Researcher: The target is an AraC-type arabinose-binding/dimerisation domain-containing protein from Balneolales, possibly just one domain of it: MAVRCEITYPSGDQFPERGILSETVHKNDHTALVVMHLAPGEELNEHTSKFPVWIQTMDGQGVLKTPTEEHEMRPGTWIFLNPSEEHAVYPSGDRILRFALVIMK

The starting design is a 90-residue minibinder: GSSEYIYIYAMKFEKDSLIITIKTPKEKSINYFRISKNNEEGKEFIEKLEKYEKKYGFKDEKKPTKIPKKTDKDLVKILKDYFEDIGIPF

Structure prediction before any mutation:
């Protein structure tokens, strides 16, 4: 059975002004689709995911850092992380960093 | 210590979603979590939390409700299972 989800953001949307918003778009036994919104100056501290994850940058700019690598995040960038890969995310500049997580269980 | 408590600023039950505002032990920032009612798993999660909004109120977004983890083990488990399942440490 197919599942159809839709999520869109107005051009230039900068919510939240502070902090981090995690929006769970869809979740089931096989996958989770989450949209992350990091206000300027926030950061996702070093962590690992329980599951492998694709990350697609939707808006803004930032950097994903691992112990050994730095990867630019800009609209359209895709980054894959294995469950054991420690990483952190840092928005760049004065715009919100918005990216999708496709979590594969 | 803060590891013995969870800090919930708000649970805003809206028509199509729930927004939970919390501070997790591993993050320095205040976190907003939006869960949609557009699917059964989201509906079930939100329904499990309705009694805790009634119990605690969660009315003051500037002053978190400090909940001992050992007092409300079911609430802690509900939140932990959900956030770990979406790759967010809790």

How does it sit?

Modeller: All structures and outcomes here are computed predictions, untested by experiment. The binder's third strand pairs with a target strand, with Ile30, Tyr32 and Arg34 making backbone hydrogen bonds to target Ile20, Ser22 and Thr24. Binder Glu41, in the first helix, and Tyr82 and Asp85, in the second, gather around target Lys27.

Researcher: Binder Tyr32 also rests against target Leu21. Would Tyr32Lys make the binder better?

Modeller: Probably not; it looks worse. Lysine keeps the backbone bonds but loses the Leu21 contact, and binder Ser29 leaves target Ile20. A salt bridge gained elsewhere does not compensate, suggesting that this nonpolar patch prefers a ring to a charge.

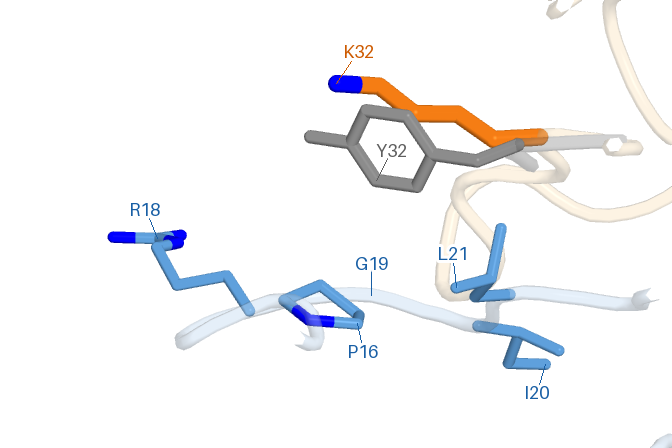
Tyr32Lys, with the old side chain gray, the new one orange, and target residues including Ile20 and Leu21 blue. Here and below, any dashes link polar atoms that lie close in one sampled model; the text goes by what most predictions agree on, which may be fewer bonds.

Researcher: Binder Arg34 forms a salt bridge with target Glu23. Would skipping Arg34Thr mean missing a better binder?

Modeller: No, predicted binding declines. Threonine touches target Leu21 but loses the bridge and both backbone bonds, and binder Ile30 unpairs too. Arginine probably helps hold the strands together.

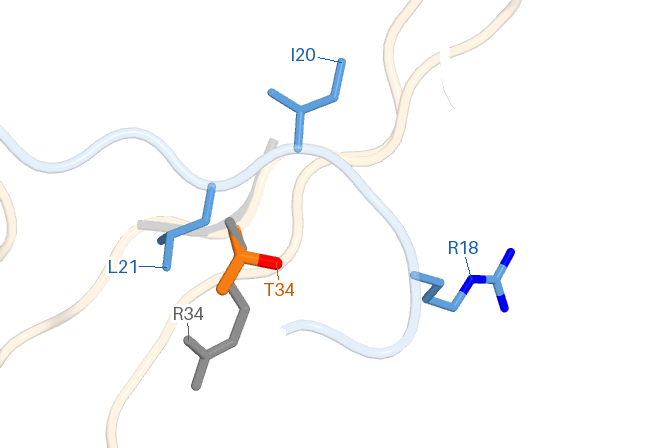
Arg34Thr near target Arg18, Ile20 and Leu21, with the old binder laid onto the new pose.

Researcher: Binder Ser29, in a loop, touches target Ile20 and hydrogen-bonds to Glu42. How would affinity compare with Ser29Thr?

Modeller: Predicted affinity is roughly unchanged, so serine stays. Threonine keeps both contacts and adds target Gly19. The shared hydroxyl may be what counts.

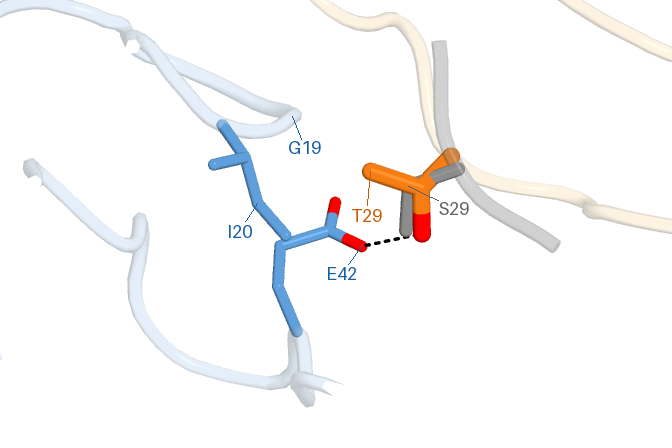
Ser29Thr beside target Gly19, Ile20 and Glu42.

Researcher: On the pairing strand, binder Phe33 lies against target Ser22. Where does Phe33His stand?

Modeller: Ahead in the predictions, so it becomes the working design. Histidine hydrogen-bonds to Ser22, plausibly a better match for a hydroxyl. Binder Lys28 gains a salt bridge to target Glu43, although binder Tyr82 loses target Thr24.

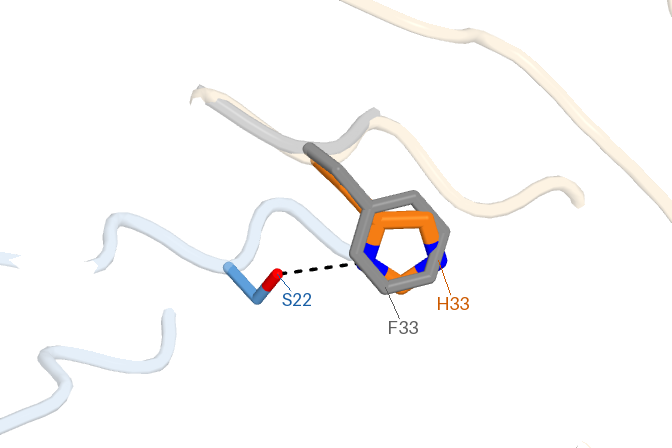
Phe33His beside target Ser22.

Researcher: Binder Gly87, in a loop, only grazes target His47, Ser49 and Ile103. Does Gly87Lys favor or disfavor complex formation?

Modeller: It is predicted to disfavor it. Lysine hydrogen-bonds to target His47 and His87 and lies against Ser49, Val53 and Leu101, gains that do not explain the result. Perhaps burying a charge is costly, or the loop needs glycine's flexibility.

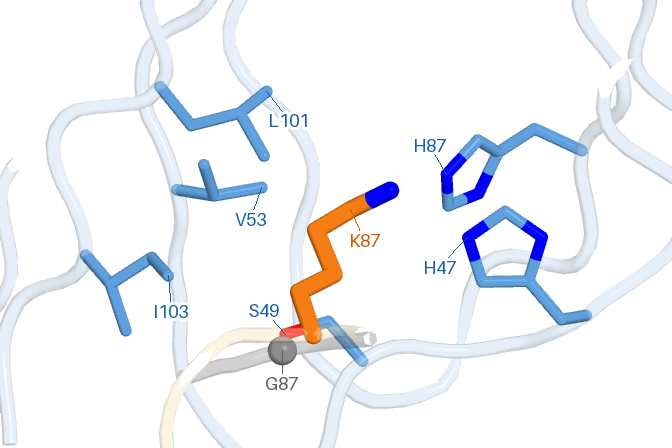
Gly87Lys among target His47, Ser49, Val53, His87 and Leu101.

Researcher: In the second helix, binder Ile86 contacts target Lys27, Ala32 and Val34. What would you expect from Ile86Glu?

Modeller: Expect roughly unchanged binding, so the working design stands. Glutamate bridges to target Lys105, but binder Asp85 loses its bridges to target Lys27 and Lys105. Gain and loss may cancel.

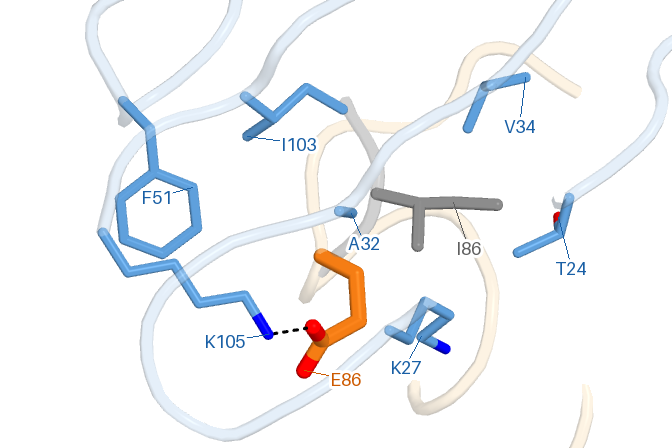
Ile86Glu with target Lys27, Ala32, Val34 and Lys105.

Researcher: Binder Glu27, in a loop, hardly reaches target Asn45. Would Glu27Gln improve the design?

Modeller: Probably not; it looks unchanged and is not kept. Glutamine is just as peripheral, so the charge here seems to matter little.

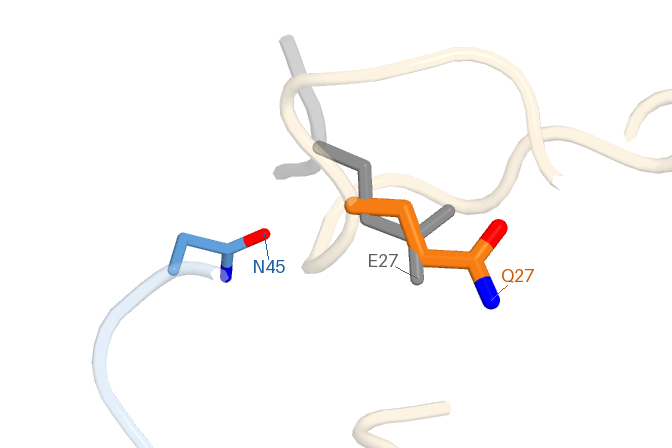
Glu27Gln near target Asn45.

Researcher: Binder Tyr82 leans on target Lys27. If I dropped Tyr82Gly from consideration, would I miss a better binder?

Modeller: No, drop it; modelled binding declines. Glycine makes a backbone hydrogen bond to that lysine, but the ring is gone, and binder Ile86 loses target Lys27 and Ala32. The ring may help seat the helix.

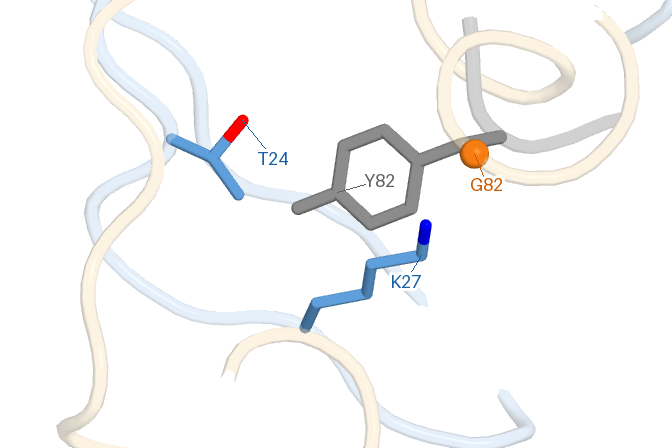
Tyr82Gly near target Thr24 and Lys27.

Researcher: Binder Asp85 pairs with target Lys27 and Lys105. Imagine the working design with Asp85Tyr. How would its affinity compare?

Modeller: It is predicted to be lower. Tyrosine touches both lysines, plus target Ala32 and Phe51, and hydrogen-bonds to the target backbone at Asn28 and Thr31. These contacts apparently cannot replace the salt bridges.

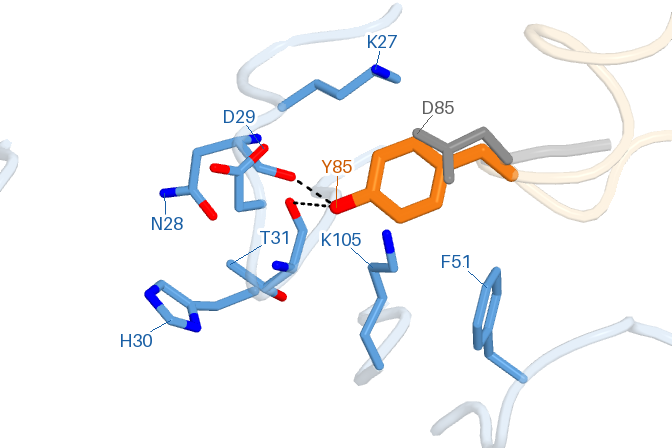
Asp85Tyr among target Lys27, Asn28, Thr31, Phe51 and Lys105.

Researcher: Binder Ile35, on the pairing strand, has no lasting target contact. Where does Ile35Ser stand?

Modeller: Far behind the working design in the predictions, with no reliable placement on the target. Interface contacts do not explain this. Isoleucine may support the binder's own fold, which a small polar residue could unsettle.

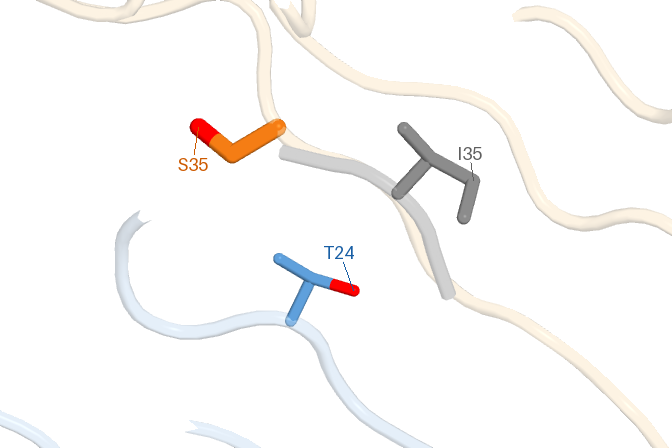
Ile35Ser near target Thr24, with the variant laid onto the earlier design's pose.

Researcher: Binder Asn39, in a loop, brushes target His26 and Lys27. Is complex formation favored or disfavored by Asn39Asp?

Modeller: Favored, as modelled, and the mutation joins the working design. Aspartate settles against target Lys27 and hydrogen-bonds to its backbone. A negative charge probably suits the surroundings of this lysine, though no salt bridge appears.

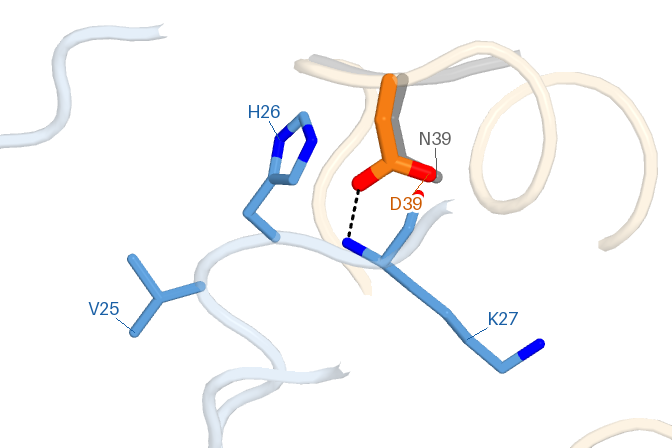
Asn39Asp beside target Val25, His26 and Lys27.

Researcher: Binder His33 hydrogen-bonds to target Ser22. What should I expect from His33Gly?

Modeller: Expect weaker binding. Glycine scarcely reaches Ser22, which supports the idea that histidine's hydrogen bond is useful. Glycine also tends to destabilize strands.

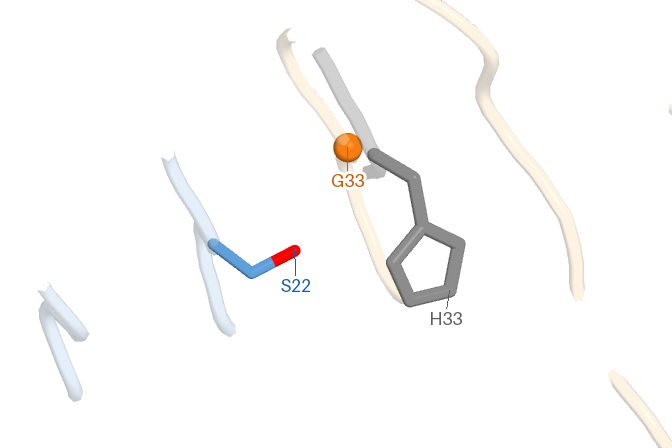
His33Gly near target Ser22.

Researcher: Binder Arg34 lies along target Glu23 and pairs with its charge. Would Arg34Gln make the binder better?

Modeller: Probably not; the prediction is worse. Glutamine preserves the backbone bonds and the packing, losing only the salt bridge. This trial points to the positive charge more cleanly than threonine did, since that mutation also disturbed the strand pairing.

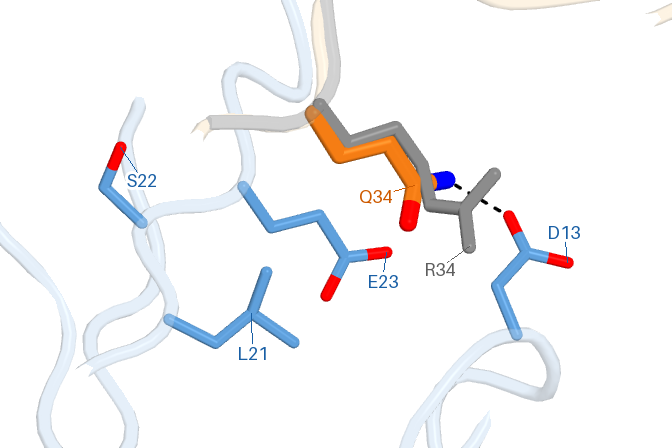
Arg34Gln with target Leu21, Ser22 and Glu23.

Researcher: Binder Tyr82 still rests on target Lys27. Would passing over Tyr82Met cost me a better binder?

Modeller: No, predicted binding falls sharply. Methionine finds no stable contact, binder Ile86 loses target Lys27, and binder Lys28 loses target Glu43. Glycine at least held Lys27 through its backbone, which may be why it suffered less. A flexible nonpolar chain seems no substitute for the ring.

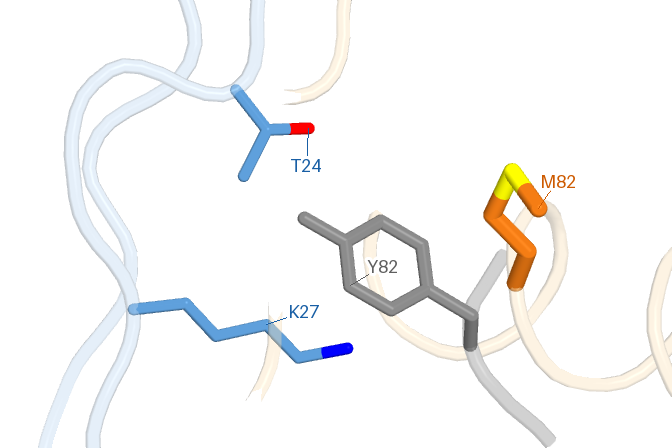
Tyr82Met near target Thr24 and Lys27.

Researcher: Binder Ile86 now touches target Lys27 and Val34. How would affinity compare with Ile86Glu on this working design?

Modeller: Predicted affinity is higher, and the mutation is kept. Glutamate bridges to both target Lys27 and Lys105 and touches Ile103. Binder Asn38, Tyr82 and Asp85 gain hydrogen bonds to target His26, Lys27 and Lys50, respectively. Only Asn39Asp separates this trial from the earlier, neutral one, so binder Asp39 may position target Lys27 for the glutamate.

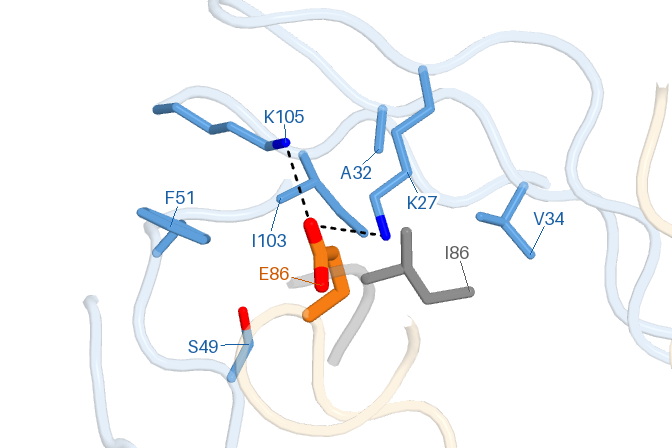
Ile86Glu with target Lys27, Val34, Ile103 and Lys105.

Researcher: Binder Asn31, on the pairing strand, skims target Ile20. Where does Asn31Ile stand?

Modeller: Far behind in predicted binding. Isoleucine does nestle against Ile20, but the binder shifts, and its His33, Asn38 and Asp39 lose hydrogen bonds. The new nonpolar contact seems to come at the expense of the wider fit.

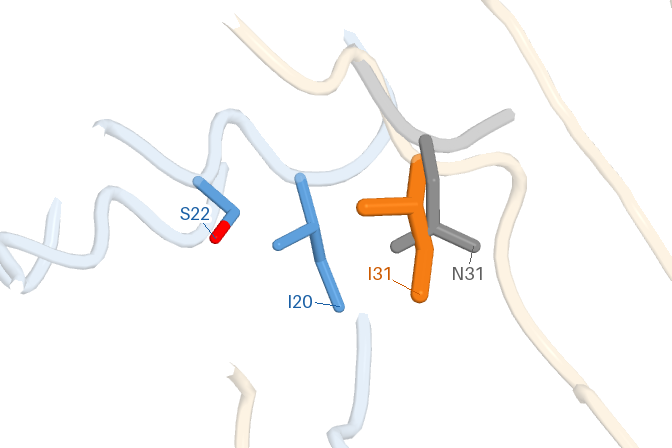
Asn31Ile beside target Ile20 and Ser22.

Researcher: Binder Lys28, in a loop, forms a salt bridge with target Glu43. Does Lys28Glu favor or disfavor the complex?

Modeller: It is predicted to disfavor it strongly. Glutamate holds no contact and the binder shifts, its Ser29 losing target Ile20 and its His33 and Asn38 losing hydrogen bonds. Repulsion from target Glu43 is a likely cause.

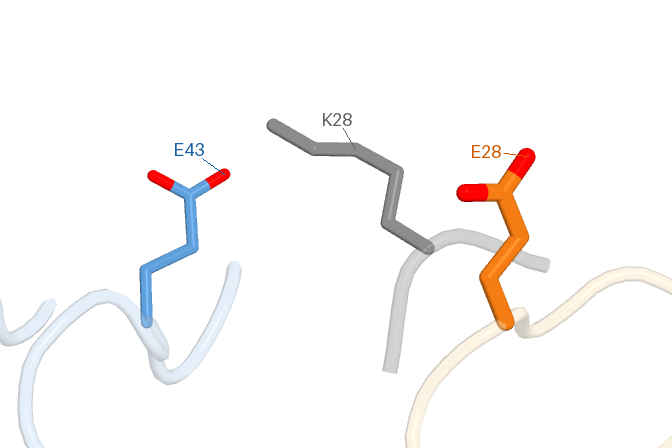
Lys28Glu near target Glu43.

Researcher: Which design is best overall?

Modeller: The one carrying Phe33His+Asn39Asp+Ile86Glu, predicted to bind far better than the start, with a confidently modelled interface: GSSEYIYIYAMKFEKDSLIITIKTPKEKSINYHRISKNDEEGKEFIEKLEKYEKKYGFKDEKKPTKIPKKTDKDLVKILKDYFEDEGIPF

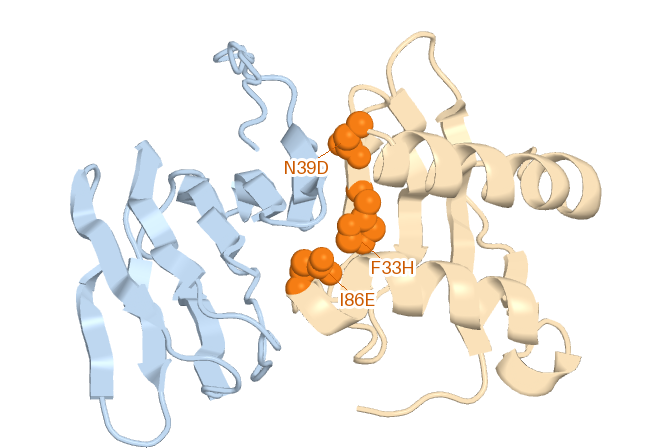
The final complex, with the target pale blue, the binder pale orange and the side chains of Phe33His+Asn39Asp+Ile86Glu as orange spheres.

Researcher: What does this target want from a binder?

Modeller: The predictions favor a strand paired with target Ile20 through Thr24, with side chains matched to their neighbors. That means binder Tyr32 against target Leu21, a hydrogen-bonding His33 for target Ser22, and a positive Arg34 for target Glu23. In the preceding binder loop, they favor a positive Lys28 facing target Glu43, and accept serine or threonine at position 29. Around target Lys27, Lys50 and Lys105, they favor acidic side chains at binder positions 39, 85 and 86, along with the ring of Tyr82. Binder Glu86 helps only once Asp39 is present, so a neutral mutation can deserve another look when its surroundings change.

They disfavor removing or reversing those paired charges, giving up either tyrosine ring, and assuming that residues with little target contact are free to change, as binder Asn31, Ile35 and Gly87 illustrate. Extra contacts are not enough, especially when they cost salt bridges or move the binder off its existing hydrogen bonds.